# Side-chain substitutions in a minibinder against S-ribosylhomocysteine lyase

A largely polar, helical surface poses a difficult chemical problem for a binder. Its amides, hydroxyls and carboxylates are already well served by water, so any group that displaces the water must offer comparable interactions. The site considered here, on S-ribosylhomocysteine lyase from Sporolactobacillus, was such a surface, with leucine set among asparagine, glutamine, threonine, histidine and acidic residues.

Target sequence: MTERRKMNVESFNLDHTKVKAPYVRLVGVTKAPHGDEIYKYDVRFCQPNEEHMEMPALHSLEHLMAENIRNHIDNIFDVGPMGCQTGFYVSIIDNSSYDAILQALELTLTDVLNATEVPAANCYQCGWAASHDLVGAKKIAEKMLAHKAEWKEIYA

Starting sequence of the 64-residue minibinder: MTEYERSMAALRRIARRADASFLPNVRRHMEILRRAEAQGKSPAYLRNIARSMLRKFDKHQAAQ

Predicted starting complex, target first:
Amino acid sequence: MTERRKMNVESFNLDHTKVKAPYVRLVGVTKAPHGDEIYKYDVRFCQPNEEHMEMPALHSLEHLMAENIRNHIDNIFDVGPMGCQTGFYVSIIDNSSYDAILQALELTLTDVLNATEVPAANCYQCGWAASHDLVGAKKIAEKMLAHKAEWKEIYA
Amino acid sequence: MTEYERSMAALRRIARRADASFLPNVRRHMEILRRAEAQGKSPAYLRNIARSMLRKFDKHQAAQ
Repeated sequence: MTERRKMNVESFNLDHTKVKAPYVRLVGVTKAPHGDEIYKYDVRFCQPNEEHMEMPALHSLEHLMAENIRNHIDNIFDVGPMGCQTGFYVSIIDNSSYDAILQALELTLTDVLNATEVPAANCYQCGWAASHDLVGAKKIAEKMLAHKAEWKEIYA
Repeated sequence: MTEYERSMAALRRIARRADASFLPNVRRHMEILRRAEAQGKSPAYLRNIARSMLRKFDKHQAAQ
């Protein structure tokens, strides 16, 4: 294989044809000027270029994950969906434990299965409150949890 | 007392206080805790299952 030009964005340097979703991948560690470390995770739900989450379900899943994950692990910096709709980036400050992230994700997705509503799905707390699908978010969470044993297996 | 016994006791205390809408959350954490013990997870791993539920329960109660 010809070596590709190195890109500024880390995700552009991942060969998406060589991964097998679902997985949880440490993207990297950023060291801030005063010594704090930010650990960024690629939480991939859908096989790249084969399937993607529908936006209403993805949006509800984002609300549910972002709100609930902070009950299960300290120092979450951000939970954000990927533009390609195949996963989320989860970043955390000063916590190097991969197992702690895997546990937090399991507990969070379990919360999704138990949810009776989408948090903050109103015009005061959400930029597009009309675009939510709790049932779809639960189906995605159920499928992700069913493959929990494979989350550490990133490359096919 | 093992960490498993301590953590399960904490979940049972929450279950006795939980209303019907919250109780399924506690039961799912109990199942996760049983599986984690069977898999030989560390005491810290087991403890966090109970701590996580307590954080969630405290927020639920505050919203009443």

All structures and binding effects described below were predicted by computation, and none was measured. Each variant was made from and compared with the parent, meaning the best design up to that point. Substitutions always refer to the binder, which met the target chiefly through its helices 2 and 3.

## Helix 3 opposite target His72 and Gln103

Asn48Ser, in helix 3, was predicted to be deleterious. In the starting design, Asn48 lay against target Gln103 and hydrogen-bonded to it and to the backbone of target His72. The variant could not be placed reliably on the target, so its contacts were unknown. Serine is shorter and lacks the amide's separate donor and acceptor, and it probably could not span the same partners.

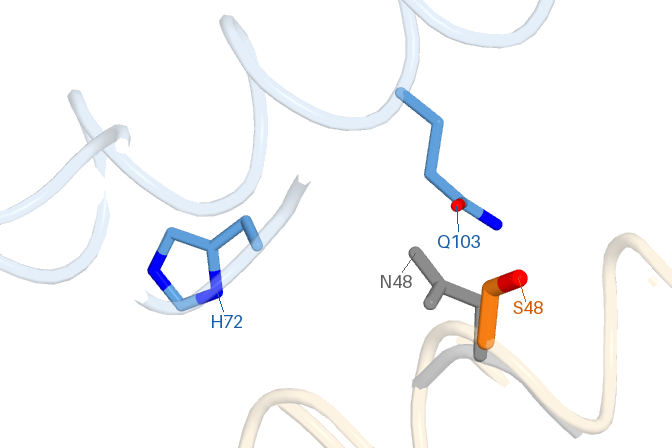
Asn48Ser beside target His72 and Gln103, with the old side chain in gray, the new one in orange and target residues in blue. Each close-up shows one of several predicted models, with close polar atoms joined by dashes; only those that persist from model to model count as bonds in the text.

Tyr45His, about a turn earlier in the helix, was also predicted to be deleterious. Tyr45 had rested against target Gln103 and formed a backbone hydrogen bond with it. No dependable binding geometry emerged for the variant. Histidine retains a flat ring, but a smaller and more polar one, which may have covered the glutamine less well.

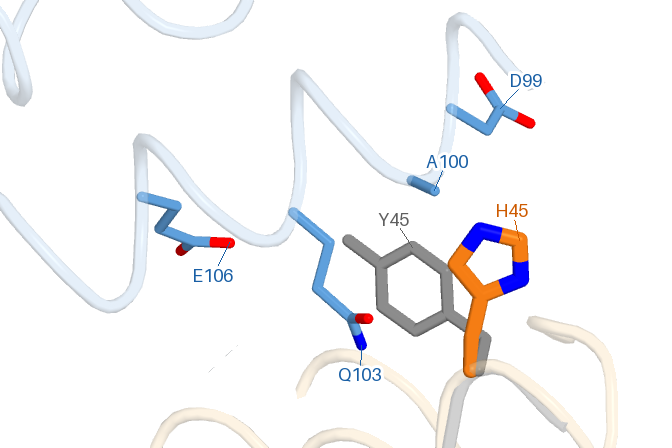
Tyr45His overlaid on the parent's pose, near target Asp99, Ala100, Gln103 and Glu106.

The predicted effect of Tyr45Thr was likewise deleterious, and the starting design remained the parent. The position of the binder was again uncertain. Threonine has little of the reach that brought tyrosine against target Gln103, and its branched side chain is poorly suited to helices. Taken together, the replacements suggested that a large ring was useful here.

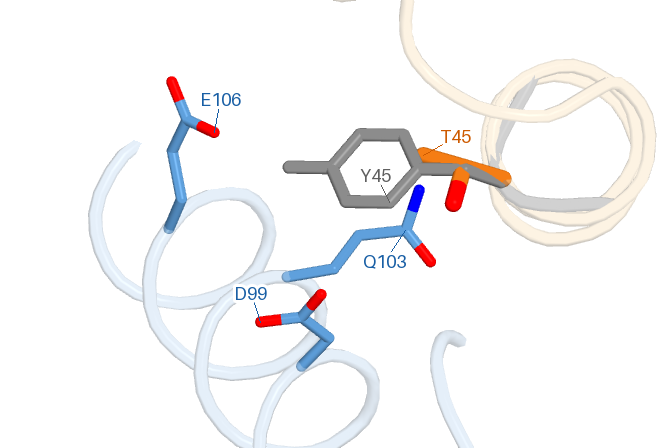
Tyr45Thr superimposed on the parent's pose, with target Asp99, Gln103 and Glu106.

## The binder loops and the flanks of the site

Ser21Gln, in the loop preceding helix 2, was predicted to be strongly beneficial, and this variant became the parent. Ser21 had made no persistent contact, whereas Gln21 hydrogen-bonded to target Thr116 and formed a backbone hydrogen bond with target Asn114. The longer side chain plausibly carried a polar group across a gap that serine could not bridge.

Other contacts shifted as well. Binder Asn25 moved its hydrogen bond from target Asn114 to Asp111, binder His29 also bonded to Asp111, and binder Ile49 came against target Leu107. Binder Arg28 lost its packing with Asn114, and binder Arg51 its salt bridge to target Asp74. The gain may therefore have reflected a broader resettling of the interface.

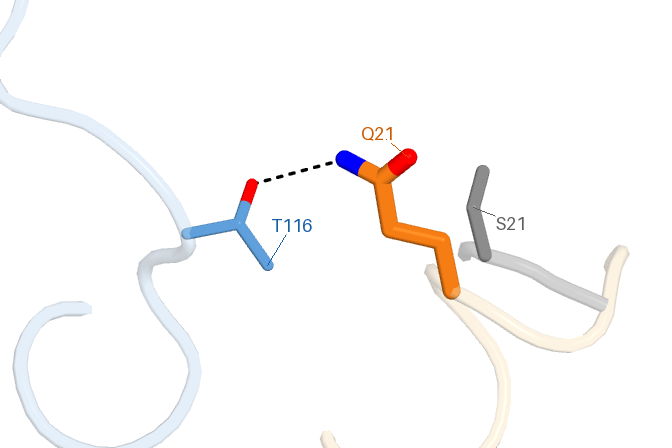
Ser21Gln shown with target Thr116.

Pro24Tyr/Arg55His was predicted to be strongly deleterious. In the parent, Pro24 in helix 2 only grazed target Asn114. Arg55 in helix 3 lay along target Asn71, hydrogen-bonded to its backbone and formed a salt bridge with target Asp74. The variant yielded no trustworthy complex. A short, mostly uncharged histidine would be unlikely to preserve that ion pair, but replacing proline could also have altered the start of helix 2, and the effects could not be separated.

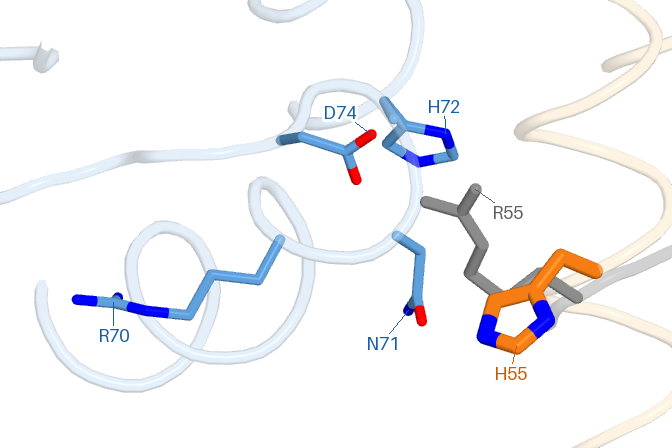
Arg55His laid onto the parent's pose, among target Arg70, Asn71, His72 and Asp74.

For Ile32Thr/Lys41Tyr, the prediction was also strongly deleterious. Ile32, in helix 2, had nestled among target Glu106, Leu107 and Thr110, while Lys41 occupied a loop without lasting target contact. How the variant would sit was unresolved. Threonine would shrink the nonpolar surface facing Leu107 and put a hydroxyl there, which offered a reasonable explanation, although neither substitution was examined alone.

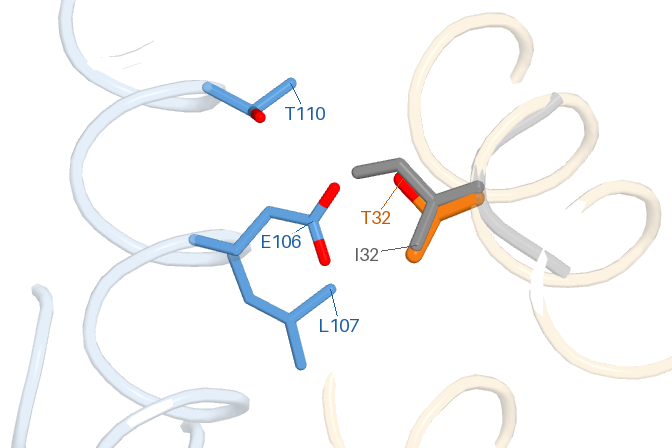
Ile32Thr overlaid on the parent's pose, facing target Glu106, Leu107 and Thr110.

Arg28Ser, in helix 2, was predicted to be beneficial and was carried forward with Ser21Gln. Arginine had lain across target Thr110 and Leu113, and serine instead hydrogen-bonded to target Asn114. Binder Gln21 gave up its backbone bond with Asn114 but settled against target Thr116. Binder His29 gained a hydrogen bond to the backbone of target Leu107, and binder Lys56 a salt bridge with target Asp111. A small polar residue may have let the helix seat more comfortably.

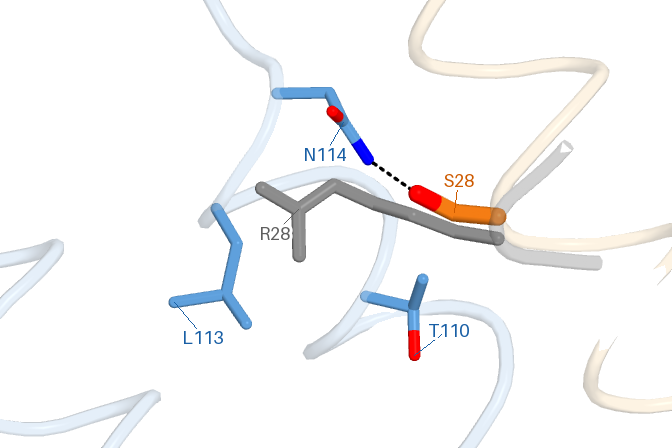
Arg28Ser beside target Thr110, Leu113 and Asn114.

## Helices 2 and 3 across the centre of the site

Asn25Gln/Ser52Asn was predicted to be strongly deleterious. Asn25 in helix 2 had hydrogen-bonded to target Asp111 and touched target Asn114, while Ser52 in helix 3 sat against target His72 and hydrogen-bonded to it. Both substitutions lengthened a polar side chain and could have displaced its bonding groups. The variant's placement was too uncertain to show this, and neither change could be singled out.

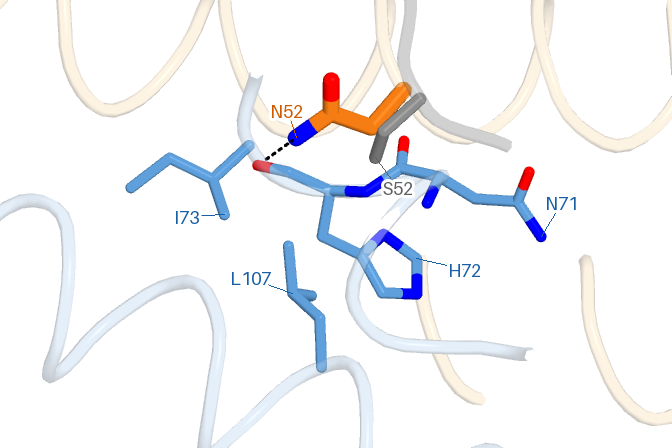
Ser52Asn with target Asn71, His72, Ile73 and Leu107.

A strongly deleterious effect was predicted for Ser28Arg/Asn48Phe as well. The pair removed the serine that bonded to target Asn114 and the amide that linked target Gln103 with the His72 backbone, and no reliable arrangement of the complex was found. Arginine had already compared unfavorably with serine at position 28, so the reversion probably contributed. This variant did not reveal the share due to phenylalanine.

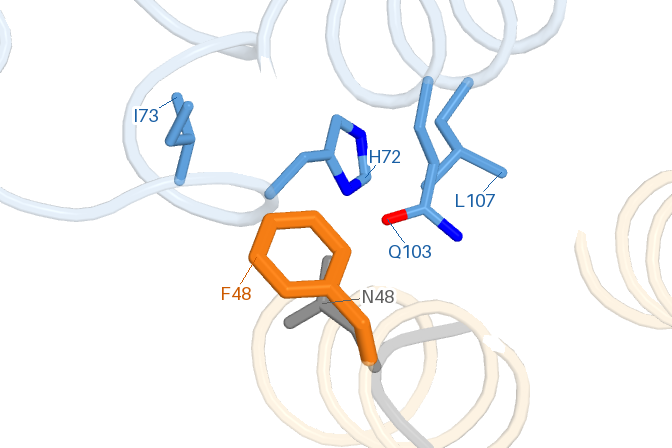
Asn48Phe superimposed on the parent's pose, near target His72, Ile73, Gln103 and Leu107.

His29Tyr/Leu54Gln was predicted to be beneficial, and both substitutions entered the parent. His29, in helix 2, had contacted target Leu107 and Thr110 and hydrogen-bonded to Asp111 and the Leu107 backbone. Tyr29 lost the backbone bond but reached target His72, hydrogen-bonding to it and to Asp111 while lying against both, as well as Leu107 and Thr110. Binder Ser52 gained a bond to the backbone of target Asn71, and binder Ile49 parted from Leu107.

Position 54, in helix 3, had no persistent target contact before or after. The contacts thus pointed to tyrosine, whose ring and hydroxyl suited this mixed patch, but an indirect contribution from Gln54 could not be excluded.

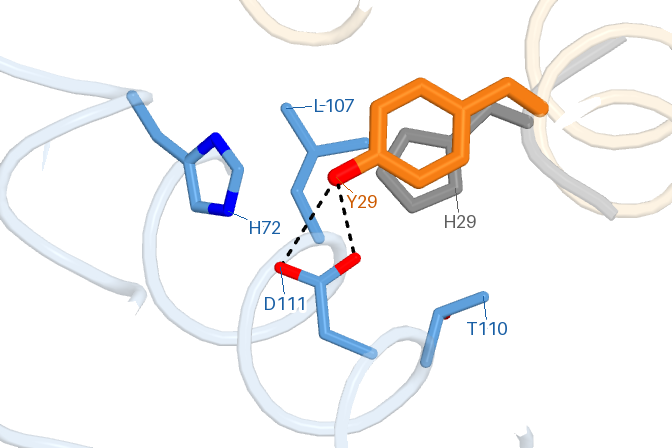
His29Tyr amid target His72, Leu107, Thr110 and Asp111.

Ser52Thr was predicted to be deleterious. Threonine kept the contact and hydrogen bond with target His72, but it leaned against target Asn71 without making serine's bond to that residue's backbone. Binder Arg55 acquired a bond to the Asn71 backbone instead. The added methyl group may have crowded a close approach between the helices and turned the hydroxyl from its preferred direction.

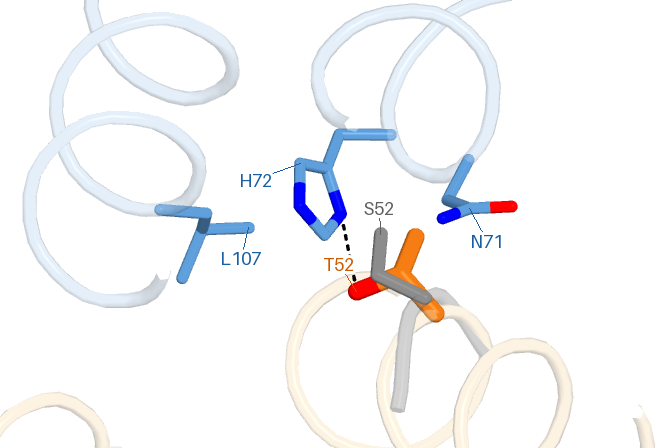
Ser52Thr next to target Asn71, His72 and Leu107.

## Helix 2 beside target Asn114

The computed effect of Ser28Tyr was strongly deleterious. The ring lay against target Thr110 and Asn114, but the hydrogen bond to Asn114 disappeared, and binder Tyr29 no longer pressed against target Asp111. As with arginine at this position, a large side chain found surface to touch yet fared worse than serine, suggesting that bulk interfered with the fit of its neighbours.

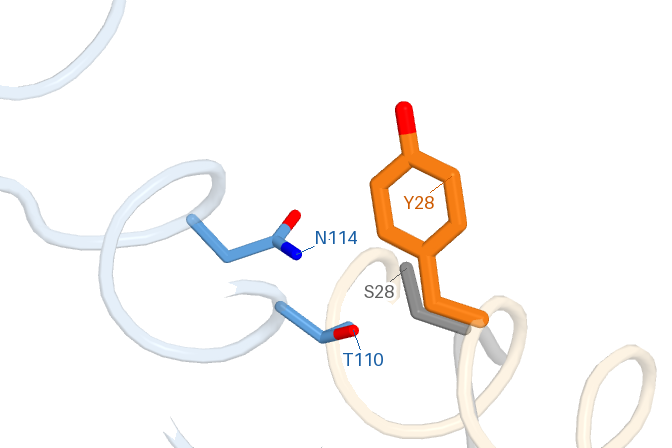
Ser28Tyr shown with target Thr110 and Asn114.

Asn25Leu was predicted to be neutral and was not retained. Leucine gave up the hydrogen bond to target Asp111, stayed against target Asn114 and added contact with target Thr110. Binder Ser28 lost its bond to Asn114 and binder Tyr29 its packing with Asp111, while binder Arg55 gained a bond to the target Asn71 backbone. The new contacts apparently offset the losses.

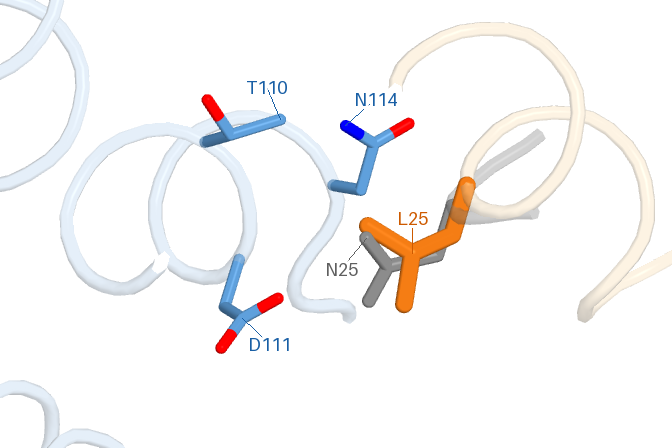
Asn25Leu near target Thr110, Asp111 and Asn114.

Asn25Phe also gave a neutral prediction, leaving the parent unchanged. The ring rested on target Asp111 and Asn114 without asparagine's hydrogen bond. Binder Gln21 lost packing with target Thr116, as did binder Tyr29 with target Thr110 and Asp111. Position 25 seemed able to exchange polar bonding for nonpolar contact at little net cost. That tolerance hinted, without proving it, that Ser52Asn had been the more damaging half of Asn25Gln/Ser52Asn.

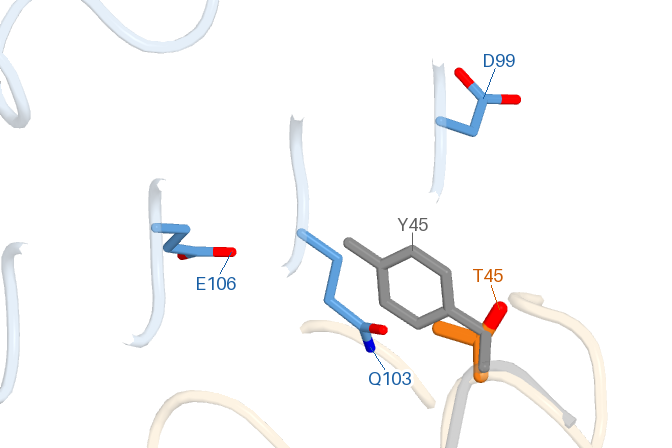
Asn25Phe beside target Thr110, Asp111, Asn114 and Ala115.

## Helix 3 and the adjoining face of helix 2

Tyr45Thr/Lys59Thr, which was tested between the two variants at position 25 and against the same parent, was predicted to be deleterious. Thr45 preserved the backbone hydrogen bond with target Gln103 but lost the tyrosine's packing. At the other end of helix 3, Lys59 had lain against target Asn71 and hydrogen-bonded to it, whereas Thr59 scarcely reached it. Because Tyr45Thr alone had been unfavorable in an earlier parent, the separate cost of shortening Lys59 remained unknown.

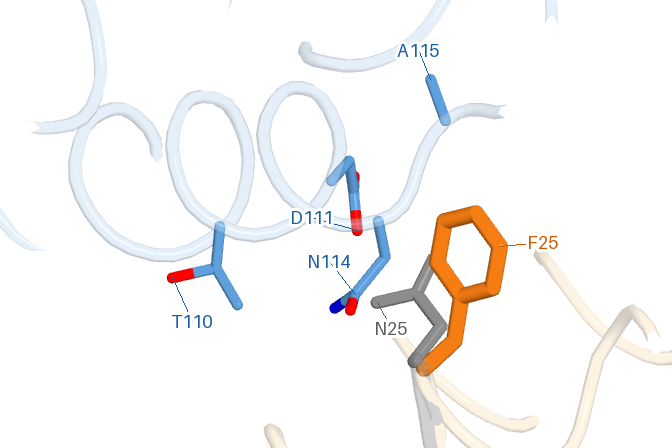
Tyr45Thr with target Asp99, Gln103 and Glu106.

Asn48Phe, now on its own, was predicted to be deleterious. Phenylalanine made contact with target His72, Gln103 and Leu107 but could not reproduce the hydrogen bonds to Gln103 and the His72 backbone. Target Asn71 also lost its backbone bond with binder Ser52 and its packing with binder Arg55. With serine and phenylalanine both disfavored, position 48 appeared to need a polar group of suitable reach.

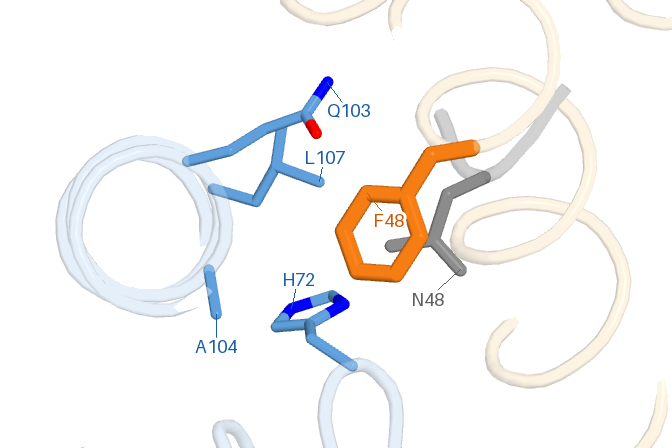
Asn48Phe among target His72, Gln103, Ala104 and Leu107.

Arg51Ile, in helix 3, was predicted to be neutral and was not adopted. Arg51 made only glancing contact with target Asp74 in this parent, and isoleucine had no consistent partner. The original salt bridge had already gone when Ser21Gln was introduced, so there was probably little left to lose.

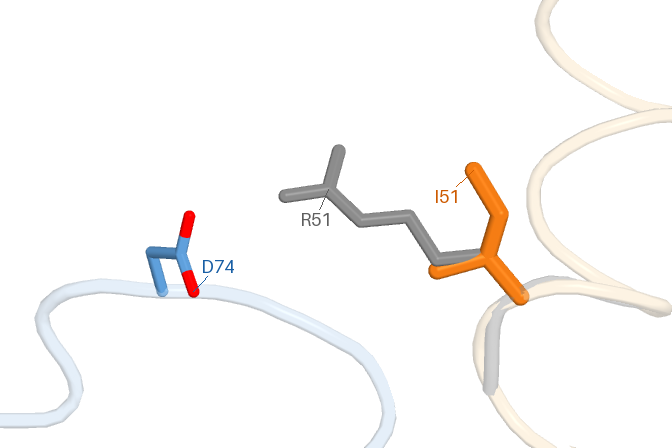
Arg51Ile shown with target Asp74.

Tyr29Ile was predicted to be strongly deleterious. Isoleucine touched only target Thr110, abandoning target Leu107 and both the packing and the hydrogen bonds with target His72 and Asp111. Binder Ser52 also lost its bond to the target Asn71 backbone. This single substitution supported an important role for Tyr29 and implied that hydrophobicity could not replace its reach and polar tip.

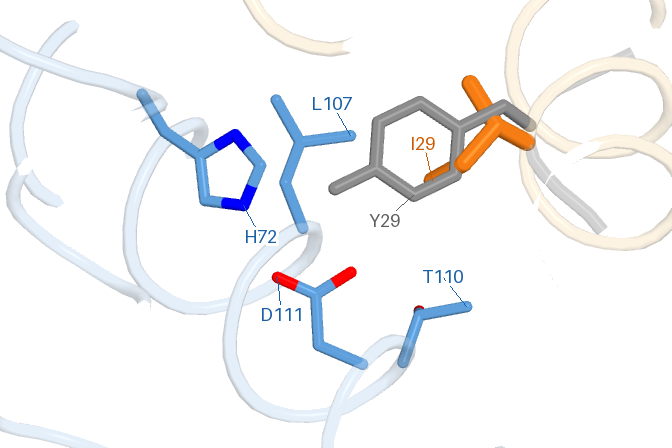
Tyr29Ile facing target His72, Leu107, Thr110 and Asp111.

## The whole interface

The best design carried Ser21Gln/Arg28Ser/His29Tyr/Leu54Gln. It was predicted to bind far better than the starting design, and its interface was modelled with confidence.

Final sequence: MTEYERSMAALRRIARRADAQFLPNVRSYMEILRRAEAQGKSPAYLRNIARSMQRKFDKHQAAQ

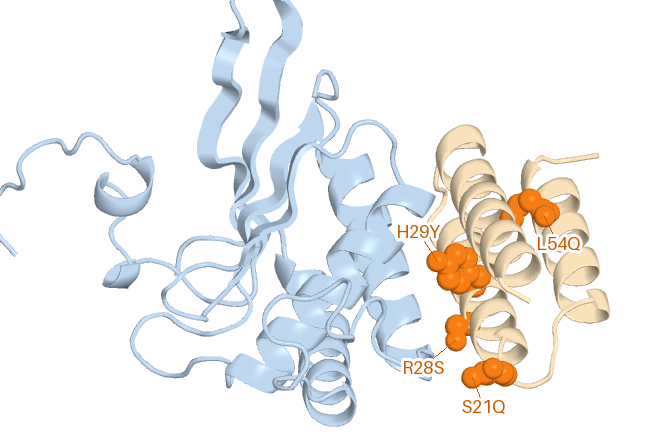
The final complex, with the target in pale blue, the binder in pale orange and side chains that differ from the start as orange spheres.

The predictions favored a compact aromatic and aliphatic centre surrounded by well-fitted polar groups. At binder position 29, they preferred a tyrosine covering target Leu107 and Thr110 while bonding to His72 and Asp111, with the nonpolar Ile32 beside it. Around this centre they favored a long amide at 21 for target Thr116, a large ring at 45 for target Gln103, and asparagine at 48 for Gln103 and the His72 backbone. Serine suited both position 28, facing target Asn114, and position 52, facing target Asn71 and His72.

Long basic residues at binder positions 55 and 59 served the edge formed by target Asn71 and Asp74, although their value, like that of Ile32, was inferred only from paired substitutions. Binder Arg35 paired with target Glu106, and binder Lys56 hydrogen-bonded to target Asn68, but neither was varied. Positions 25 and 51 tolerated hydrophobic replacements without gain. The predictions argued against adding bulk at 28 or 52, shrinking the tyrosines at 29 or 45, and exchanging the amide at 48 for a shorter or purely hydrophobic side chain.